# Nanobody mutations against a KaiB domain-containing protein

The target was a KaiB domain-containing protein from Hymenobacteraceae.

Target sequence: MHVFQLYINGHSPNSIEAVDTLLKICRENLNGNYQLDIIDIQKEPDKAEEAGIIAIPTLIRIAPTPVNRIIGALNVRSRVLAGLGIPSMHK

Starting nanobody, numbered sequentially along the chain: QVQLVESGGGLVQAGGSLRLSCGASGTISIGYEMGWYRQASGKQRELVASILYDGSTDYADSVKGRFTISRDNAKNTVYLQMNSLKPEDTAVYYCKAQNAARPGSPAYWGQGTQVTVSS

The two are predicted to dock like this:
């Protein structure tokens, strides 16, 4: 079971892209065995502060351990896959 | 709570076109995927097309190049433009909304709209 938190800033283009990129990756690789919490810093700034979020978007993998963070470039599929520990498929 | 209402179905000759609309009431968040499914008599319901919040789409192979899904996030409405219709496209078409961030969550479905394509 993969558990993620994705910190976004409203409906900014980078935030929308990050959400949709992550959802595509999860669908393709995790066979529905995941939960993603989408945390909008405009609505829940205290959660971002407690998590030490300094850049948007930020993805945190809570499970499986160890906890991992990916900051920025979340519209780049290979970077998200590497950060999640999912082997990238070569061309 | 989300309620979905389809419209635009009907009887059309092969080669014709129809446009389906699905209006959503309630809150649709950025993580929701919207889509169209169809069920022919005696068959299982199948995906036709789906669309994410950023407009990214996925299509069944049988409809690629003929059908176009689109989404107006401001109106909470999803559309299916169906061109070059074939008798094999005859089915009840259902709108679906699901929180893709939580794949175990219940999906919301419309009541369906009948599309009949005569030869």
């Amino acid at each position: 079971m993969h558990v993620f938190q994705l910190y976004i800033n409203g409906h900014s283009p980078n935030s929308i892209e990050a959400v949709d990129t992550l959802l595509k990756i999860c669908r393709e690789n995790l066979n529905g065995n995941y939960q993603l919490d989408i945390i909008d810093i405009q609505k829940e700034p205290d959660k971002a502060e407690e998590a030490g979020i300094i850049a948007i978007p930020t993805l945190i993998r809570i499970a499986p351990t160890p906890v991992n963070r990916i900051i920025g470039a979340l519209n780049v599929r290979s970077r998200v896959l590497a950060g999640l520990g999912i082997p990238s498929m070569h061309k | 709570q989300v309620q979905l209402v389809e419209s635009g179905g009907g009887l059309v000759q092969a080669g014709g076109s129809l446009r389906l609309s699905c209006g959503a009431s309630g809150t649709i968040s950025i993580g929701y995927e919207m889509g169209w499914y169809r069920q022919a008599s005696g068959k299982q319901r199948e995906l036709v097309a789906s669309i994410l919040y950023d407009g990214s789409t996925d299509y069944a192979d049988s409809v690629k190049g003929r059908f176009t899904i689109s989404r107006d996030n401001a109106k909470n409405t999803v559309y299916l433009q169906m061109n070059s219709l074939k008798p094999e496209d005859t089915a009840v078409y259902y709108c679906k909304a699901q929180n893709a961030a939580r794949p175990g969550s219940p999906a919301y479905w419309g009541q369906g709209t009948q599309v009949t394509v005569s030869s």

All structures and binding outcomes here were predicted from modeled interfaces, and none was measured.

## The CDR3 loop

In step 1, engineering R102F into the binder gave the target a looser predicted partner. R102 had rested against target Q35 and formed a salt bridge with D37. Phenylalanine offers neither a charge nor a hydrogen bond donor, which probably suited this polar spot poorly, and the variant could not be placed reliably.

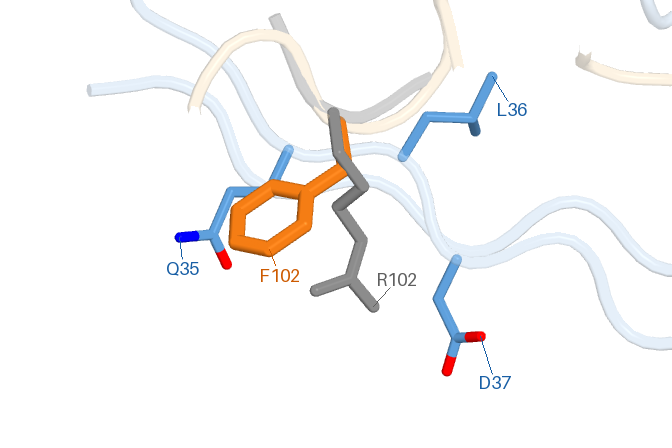
R102F near target Q35, L36 and D37, with the old side chain gray, the new one orange and target residues blue. Only one of the repeated predictions is pictured each time, with dashes for its possible hydrogen bonds; the discussion ignores those that don't recur across predictions.

In step 2, introducing P103T lowered the predicted affinity. P103 had sat against target G32 and Y34, whereas the threonine variant had no dependable binding mode. Proline restricts the backbone, so it may have helped hold CDR3 in shape.

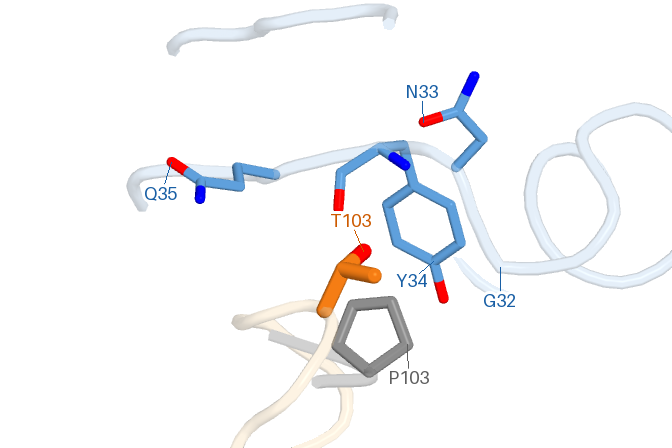
P103T, overlaid on the parent's pose, near target G32, N33, Y34 and Q35.

## The helix face and its borders

In step 3, the modeled effect of L52F+Y53R was detrimental. In CDR2, L52 had leaned on D20 and K24 of the target helix, while Y53 had covered H11 and I16 and hydrogen bonded to H11. The variant's placement was uncertain. Either the added bulk at 52 or the loss of the ring at 53 could have been responsible.

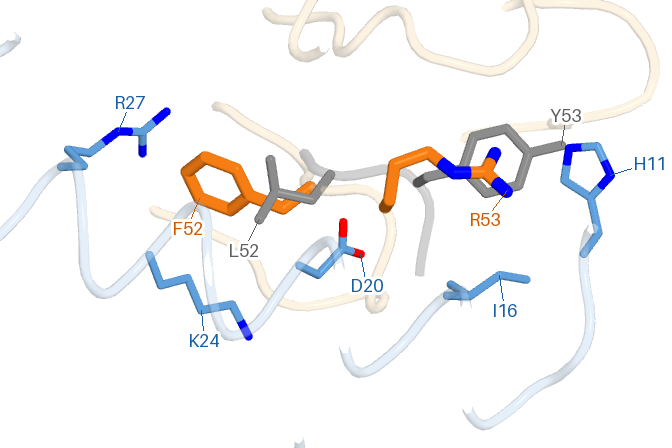
L52F+Y53R, overlaid on the parent's pose, near target H11, I16, D20, K24 and R27.

In step 4, given I30L+D58W, the model expected essentially unaltered binding. I30 in CDR1 had touched target I8, H11, I16, V19 and I38, a mostly hydrophobic patch. Leucine kept H11, I16 and V19. In CDR2, W58 reached target K24, where D58 had made no lasting contact. These changes may have canceled out or simply mattered little, and the parent sequence stayed.

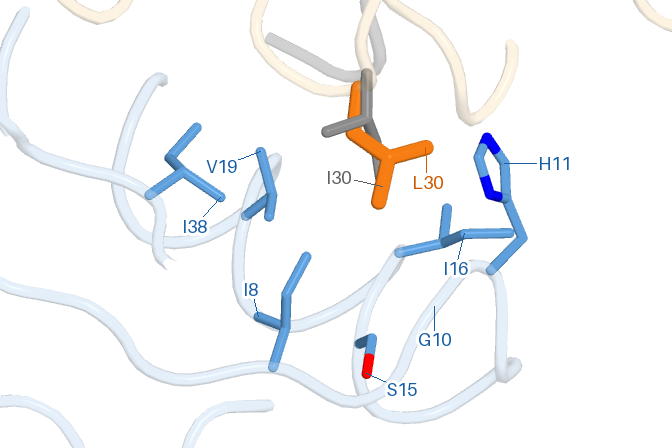
I30L among target I8, H11, I16, V19 and I38.

In step 5, E33D+Y53L was predicted to be a weaker binder than the parent sequence, and its orientation was unresolved. E33 in CDR1 had formed a salt bridge with target R27, which the shorter aspartate might struggle to reach. Leucine at 53 also lacked the hydroxyl that let tyrosine bond to target H11. The two costs could not be separated.

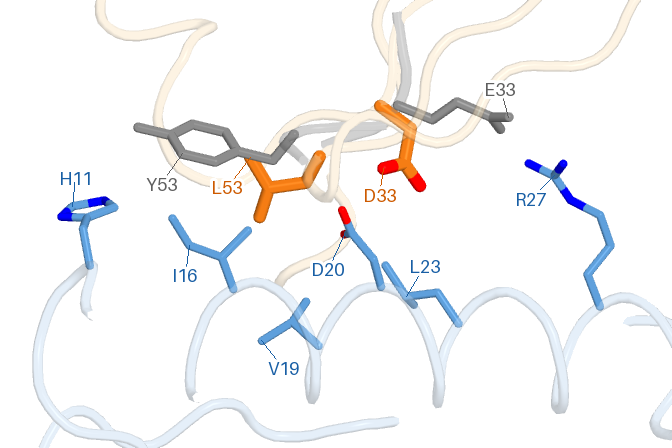
E33D+Y53L, overlaid on the parent's pose, near target H11, I16, D20 and R27.

In step 6, building in D58Y+A100V left the target with a looser predicted partner. A100 in CDR3 had touched target L23 and made a backbone hydrogen bond to Y34, while D58 had no stable contact. No trustworthy complex emerged, and the old contacts did not explain why, since valine is a reasonable neighbor for leucine.

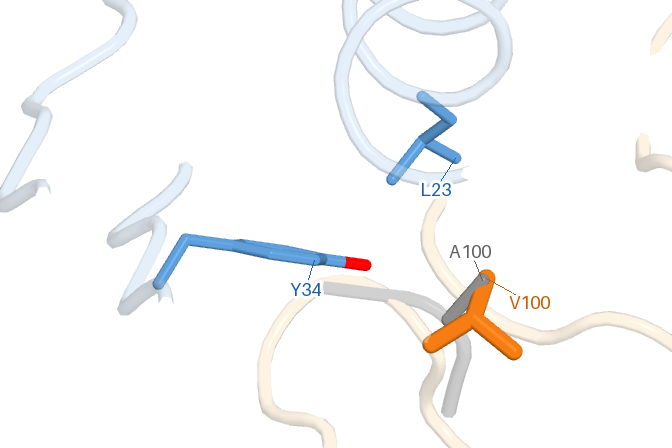
A100V beside target L23 and Y34.

In step 7, introducing D54N+S56R reduced the computed affinity. In CDR2, D54 had made a backbone hydrogen bond to target D20, despite their like charges, and S56 had hydrogen bonded to K24. Asparagine removed the like-charge pairing, but arginine put a long, positive side chain where serine had met a lysine. That may have outweighed any relief, though the model was too uncertain to show it.

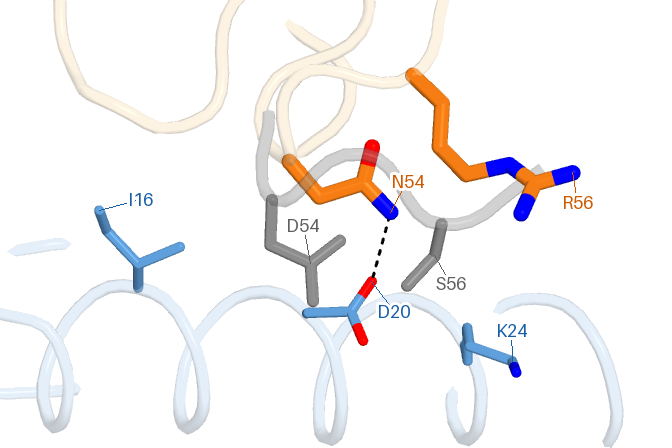
D54N+S56R near target I16, D20 and K24.

In step 8, the predicted effect of S50G+A100G was unfavorable, with no convincing docked arrangement. S50 in CDR2 had not engaged the target consistently, but glycine at 100 removed the methyl group that had met target L23. The glycines could also have made their loops more flexible.

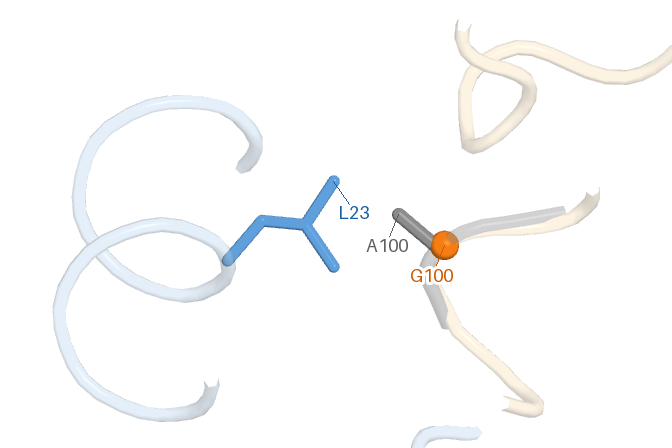
A100G beside target L23.

In step 9, given I30L+D54S, the model expected greatly improved binding, and this variant became the parent sequence. S54 lay against target D20 and hydrogen bonded to it without bringing a second negative charge. L30 touched only target H11 and V19, and binder L52 lost its contact with D20. Since I30L had been part of a neutral pair in step 4, charge relief at 54 was the likelier explanation, although D54S was never tested alone.

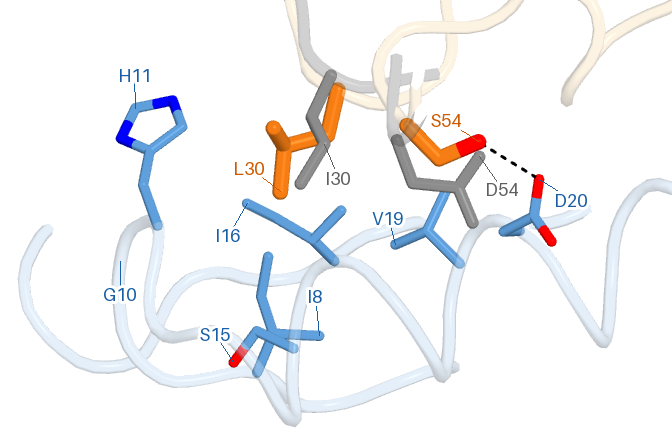
I30L+D54S near target H11, I16, V19 and D20.

In step 10, G31P+Y53L was predicted to bind far more weakly than the new parent sequence, and the model could not settle on a complex. G31 in CDR1 had only grazed target V19, L23 and I38, but proline could have forced a different loop shape. Leucine again removed the tyrosine's ring and hydroxyl from beside target H11 and I16.

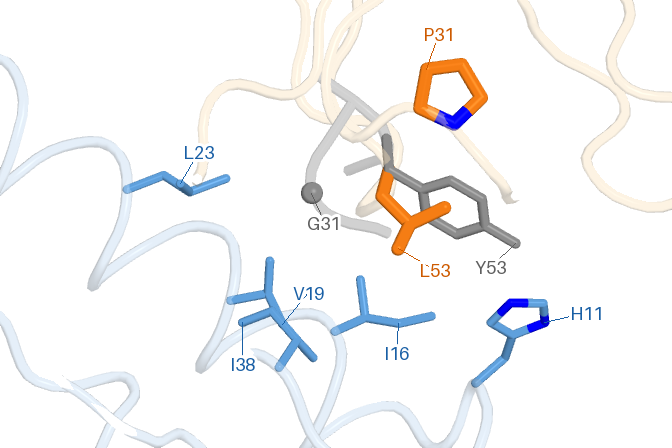
G31P+Y53L near target H11, I16, V19, L23 and I38.

In step 11, adding S29D+A100I gave the target a tighter predicted partner, and both mutations were carried forward. Position 29 in CDR1 made no persistent contact before or after. Like alanine, I100 touched target L23 and kept the backbone hydrogen bond to Y34. A larger hydrophobic side chain may have covered L23 better, but the contacts did not show this. An indirect effect of D29 remained possible, and the similar valine had fared poorly alongside D58Y in step 6.

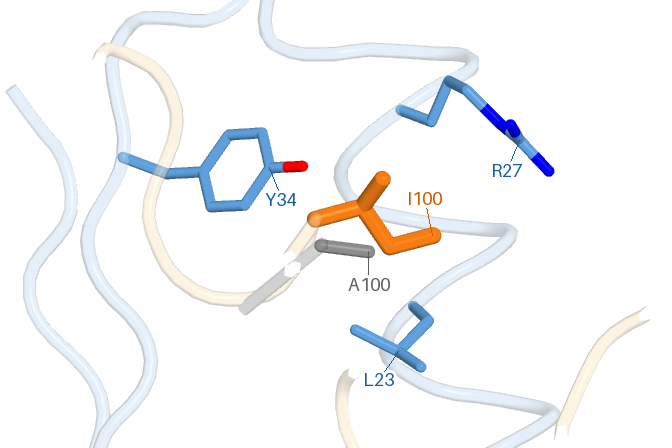
A100I near target L23, R27 and Y34.

In step 12, introducing L52I+Y53R sharply lowered the predicted affinity. Position 52 traded target K24 for D20. Where Y53 had covered target H11 and I16, arginine only brushed H11. Binder S56 also lost a hydrogen bond it had by then formed with target D20, suggesting that the disturbance spread along CDR2.

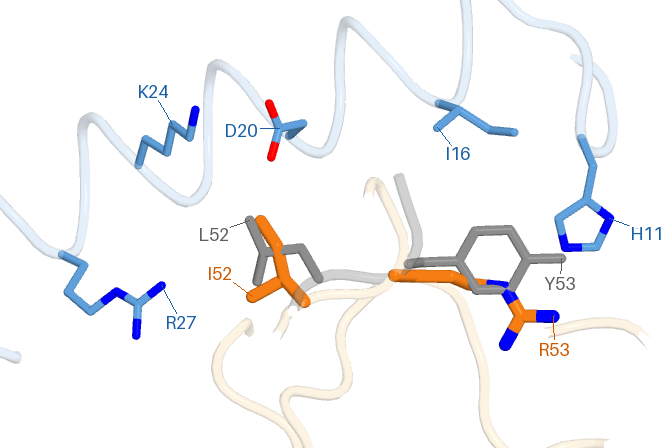
L52I+Y53R near target H11, I16, D20, K24 and R27.

## The strand edge and the neighboring helix

In step 13, the computed effect of R102Y+P103Q was detrimental. Y102 replaced the salt bridge to target D37 with a hydrogen bond and lay along Q35, L36 and D37. Q103 still touched target G32 and exchanged packing against Y34 for a main-chain hydrogen bond. The new contacts looked reasonable and did not account for the decline, though losing proline had also been costly in step 2.

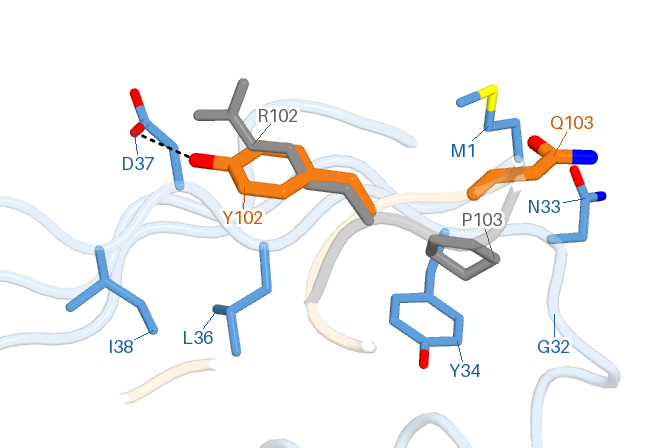
R102Y+P103Q near target G32, Y34, L36 and D37.

In step 14, given G31W, the model expected diminished binding. Glycine had skimmed target L23 and I38. Tryptophan made fuller contact with I38, but over in CDR2, S56 lost its hydrogen bond to target D20. The large ring may have nudged the binder out of its preferred position.

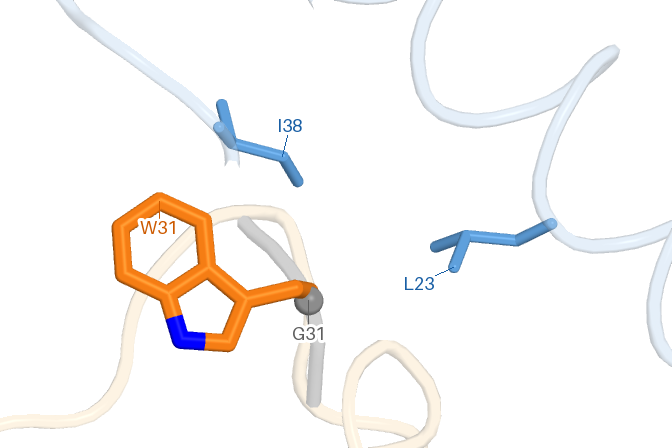
G31W beside target L23 and I38.

In step 15, S54L+S56Y was predicted to be a much weaker binder than the parent sequence. Both serines had hydrogen bonded to target D20, and S56 to K24 as well. L54 instead pressed against target I16 and D20, Y56 rested on K24, and binder L52 lost its own contact with K24. Covering these charged residues without hydrogen bonding to them was probably a poor trade.

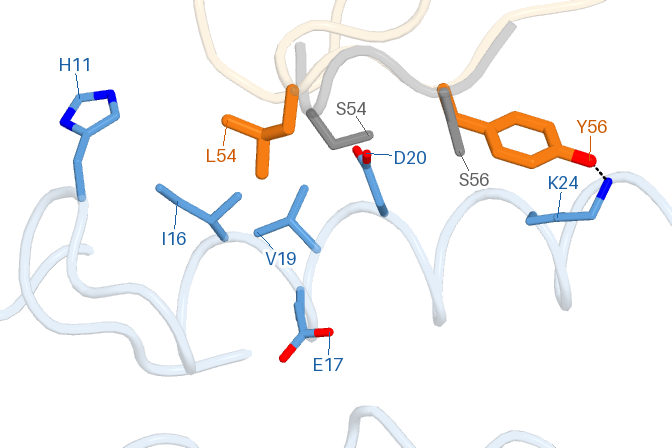
S54L+S56Y near target I16, D20 and K24.

In step 16, engineering in R102H gave the target a tighter predicted partner, and the mutation joined the parent sequence. The salt bridge to target D37 disappeared, but histidine lay against D37 and hydrogen bonded to Q35 and the backbone of L36. Its compact ring, with nitrogens that can donate or accept hydrogen bonds, apparently suited this strand better than arginine. Phenylalanine's poor showing in step 1 suggested that a ring alone was not enough.

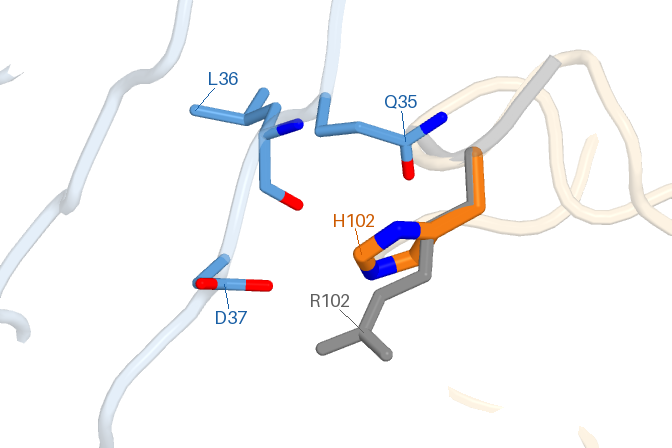
R102H beside target Q35, L36 and D37.

In step 17, introducing Y53S+H102R lowered the modeled affinity. Serine only skimmed target I16 and V19, giving up tyrosine's packing and its hydrogen bond to H11. Arginine restored the salt bridge to target D37 and still bonded to Q35, but not to the L36 backbone. Binder I100 gained contact with target R27, while L52 lost K24 and S56 lost its bond to D20. The reversal at 102 probably contributed, given step 16, so the cost of Y53S alone was unclear.

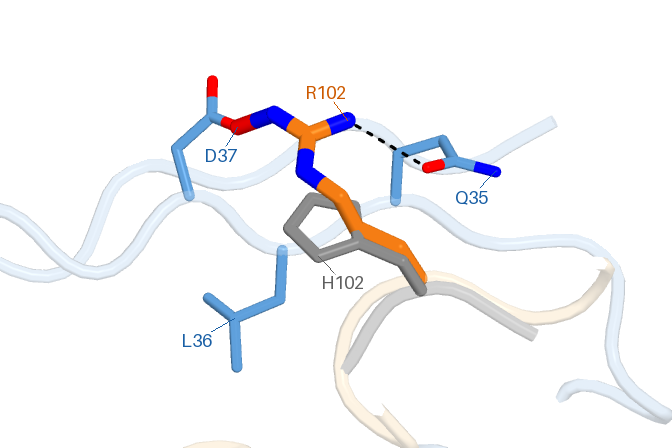
H102R beside target Q35, L36 and D37.

In step 18, the predicted effect of G31A+S56Q was strongly detrimental. Alanine, like glycine, made only glancing contact with target L23 and I38. Q56 rested on target K24 and kept the hydrogen bond to it, but lost the one to D20, and binder H102 slipped off target D37. Glutamine may have been too long to bridge D20 and K24, although the added methyl at 31 could also have mattered.

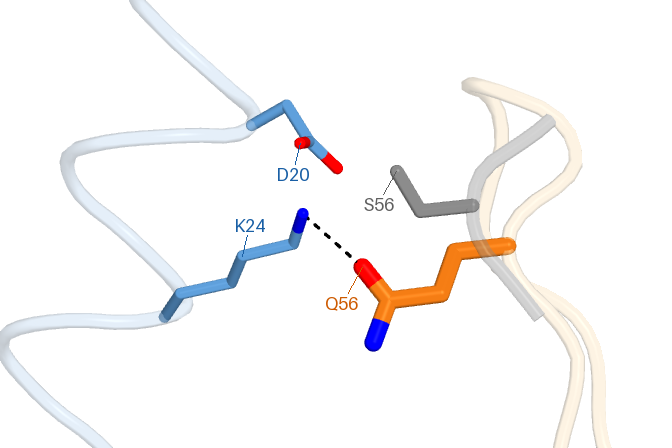
S56Q beside target D20 and K24.

In step 19, given I100Q+A101P, the model expected greatly diminished binding. Q100 kept the contact with target L23 and the backbone bond to Y34. P101 retained alanine's packing and main-chain hydrogen bond with target L36 and added contact with L23. However, binder H102 lost its hold on target Q35 and D37. Proline may have bent CDR3 unfavorably, and polar glutamine was probably a poorer match for L23.

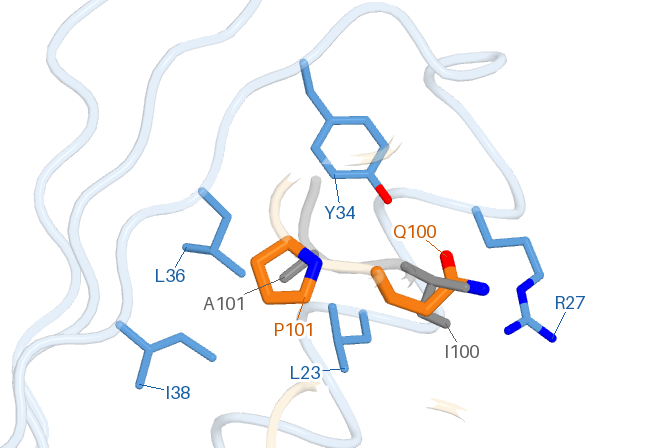
I100Q+A101P near target L23, R27, Y34, L36 and I38.

## The interface as a whole

The best design came from step 16 and carried S29D+I30L+D54S+A100I+R102H. It was predicted to bind far better than the starting nanobody, with moderate confidence in the modeled interface.

Final sequence: QVQLVESGGGLVQAGGSLRLSCGASGTIDLGYEMGWYRQASGKQRELVASILYSGSTDYADSVKGRFTISRDNAKNTVYLQMNSLKPEDTAVYYCKAQNIAHPGSPAYWGQGTQVTVSS

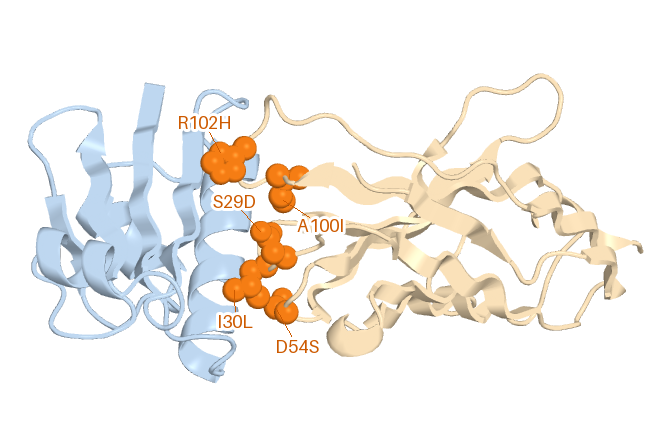
The final complex, with the target pale blue, the binder pale orange and side chains that differ from the start shown as orange spheres.

Along the target helix, the predictions favored small, neutral hydrogen bonding side chains: binder S54 against D20, and S56 bridging D20 and K24. Beside them, binder L52 rested on K24 and E33 paired with R27. Binder Y53 and L30 covered the patch formed by target H11, I16 and V19, with the tyrosine also bonding to H11. Every variant lacking Y53 fared worse, though each carried a second mutation.

Along the target strand, the predictions favored keeping the backbone bonds from binder positions 100 and 101 to Y34 and L36. The preferred CDR3 had hydrophobic I100 against target L23, small A101, polar H102 beside Q35 to D37, and P103 against G32 and Y34. Single mutations gave the clearest support for histidine at 102 and proline at 103.

The predictions argued against an acidic residue facing target D20, bulky replacements for the binder's serines at 54 and 56, phenylalanine at 102, and proline at 101, although most of that evidence came from paired mutations. They also favored leaving binder G31 alone, since even a new hydrophobic contact there came with weaker computed binding and the loss of a hydrogen bond to target D20.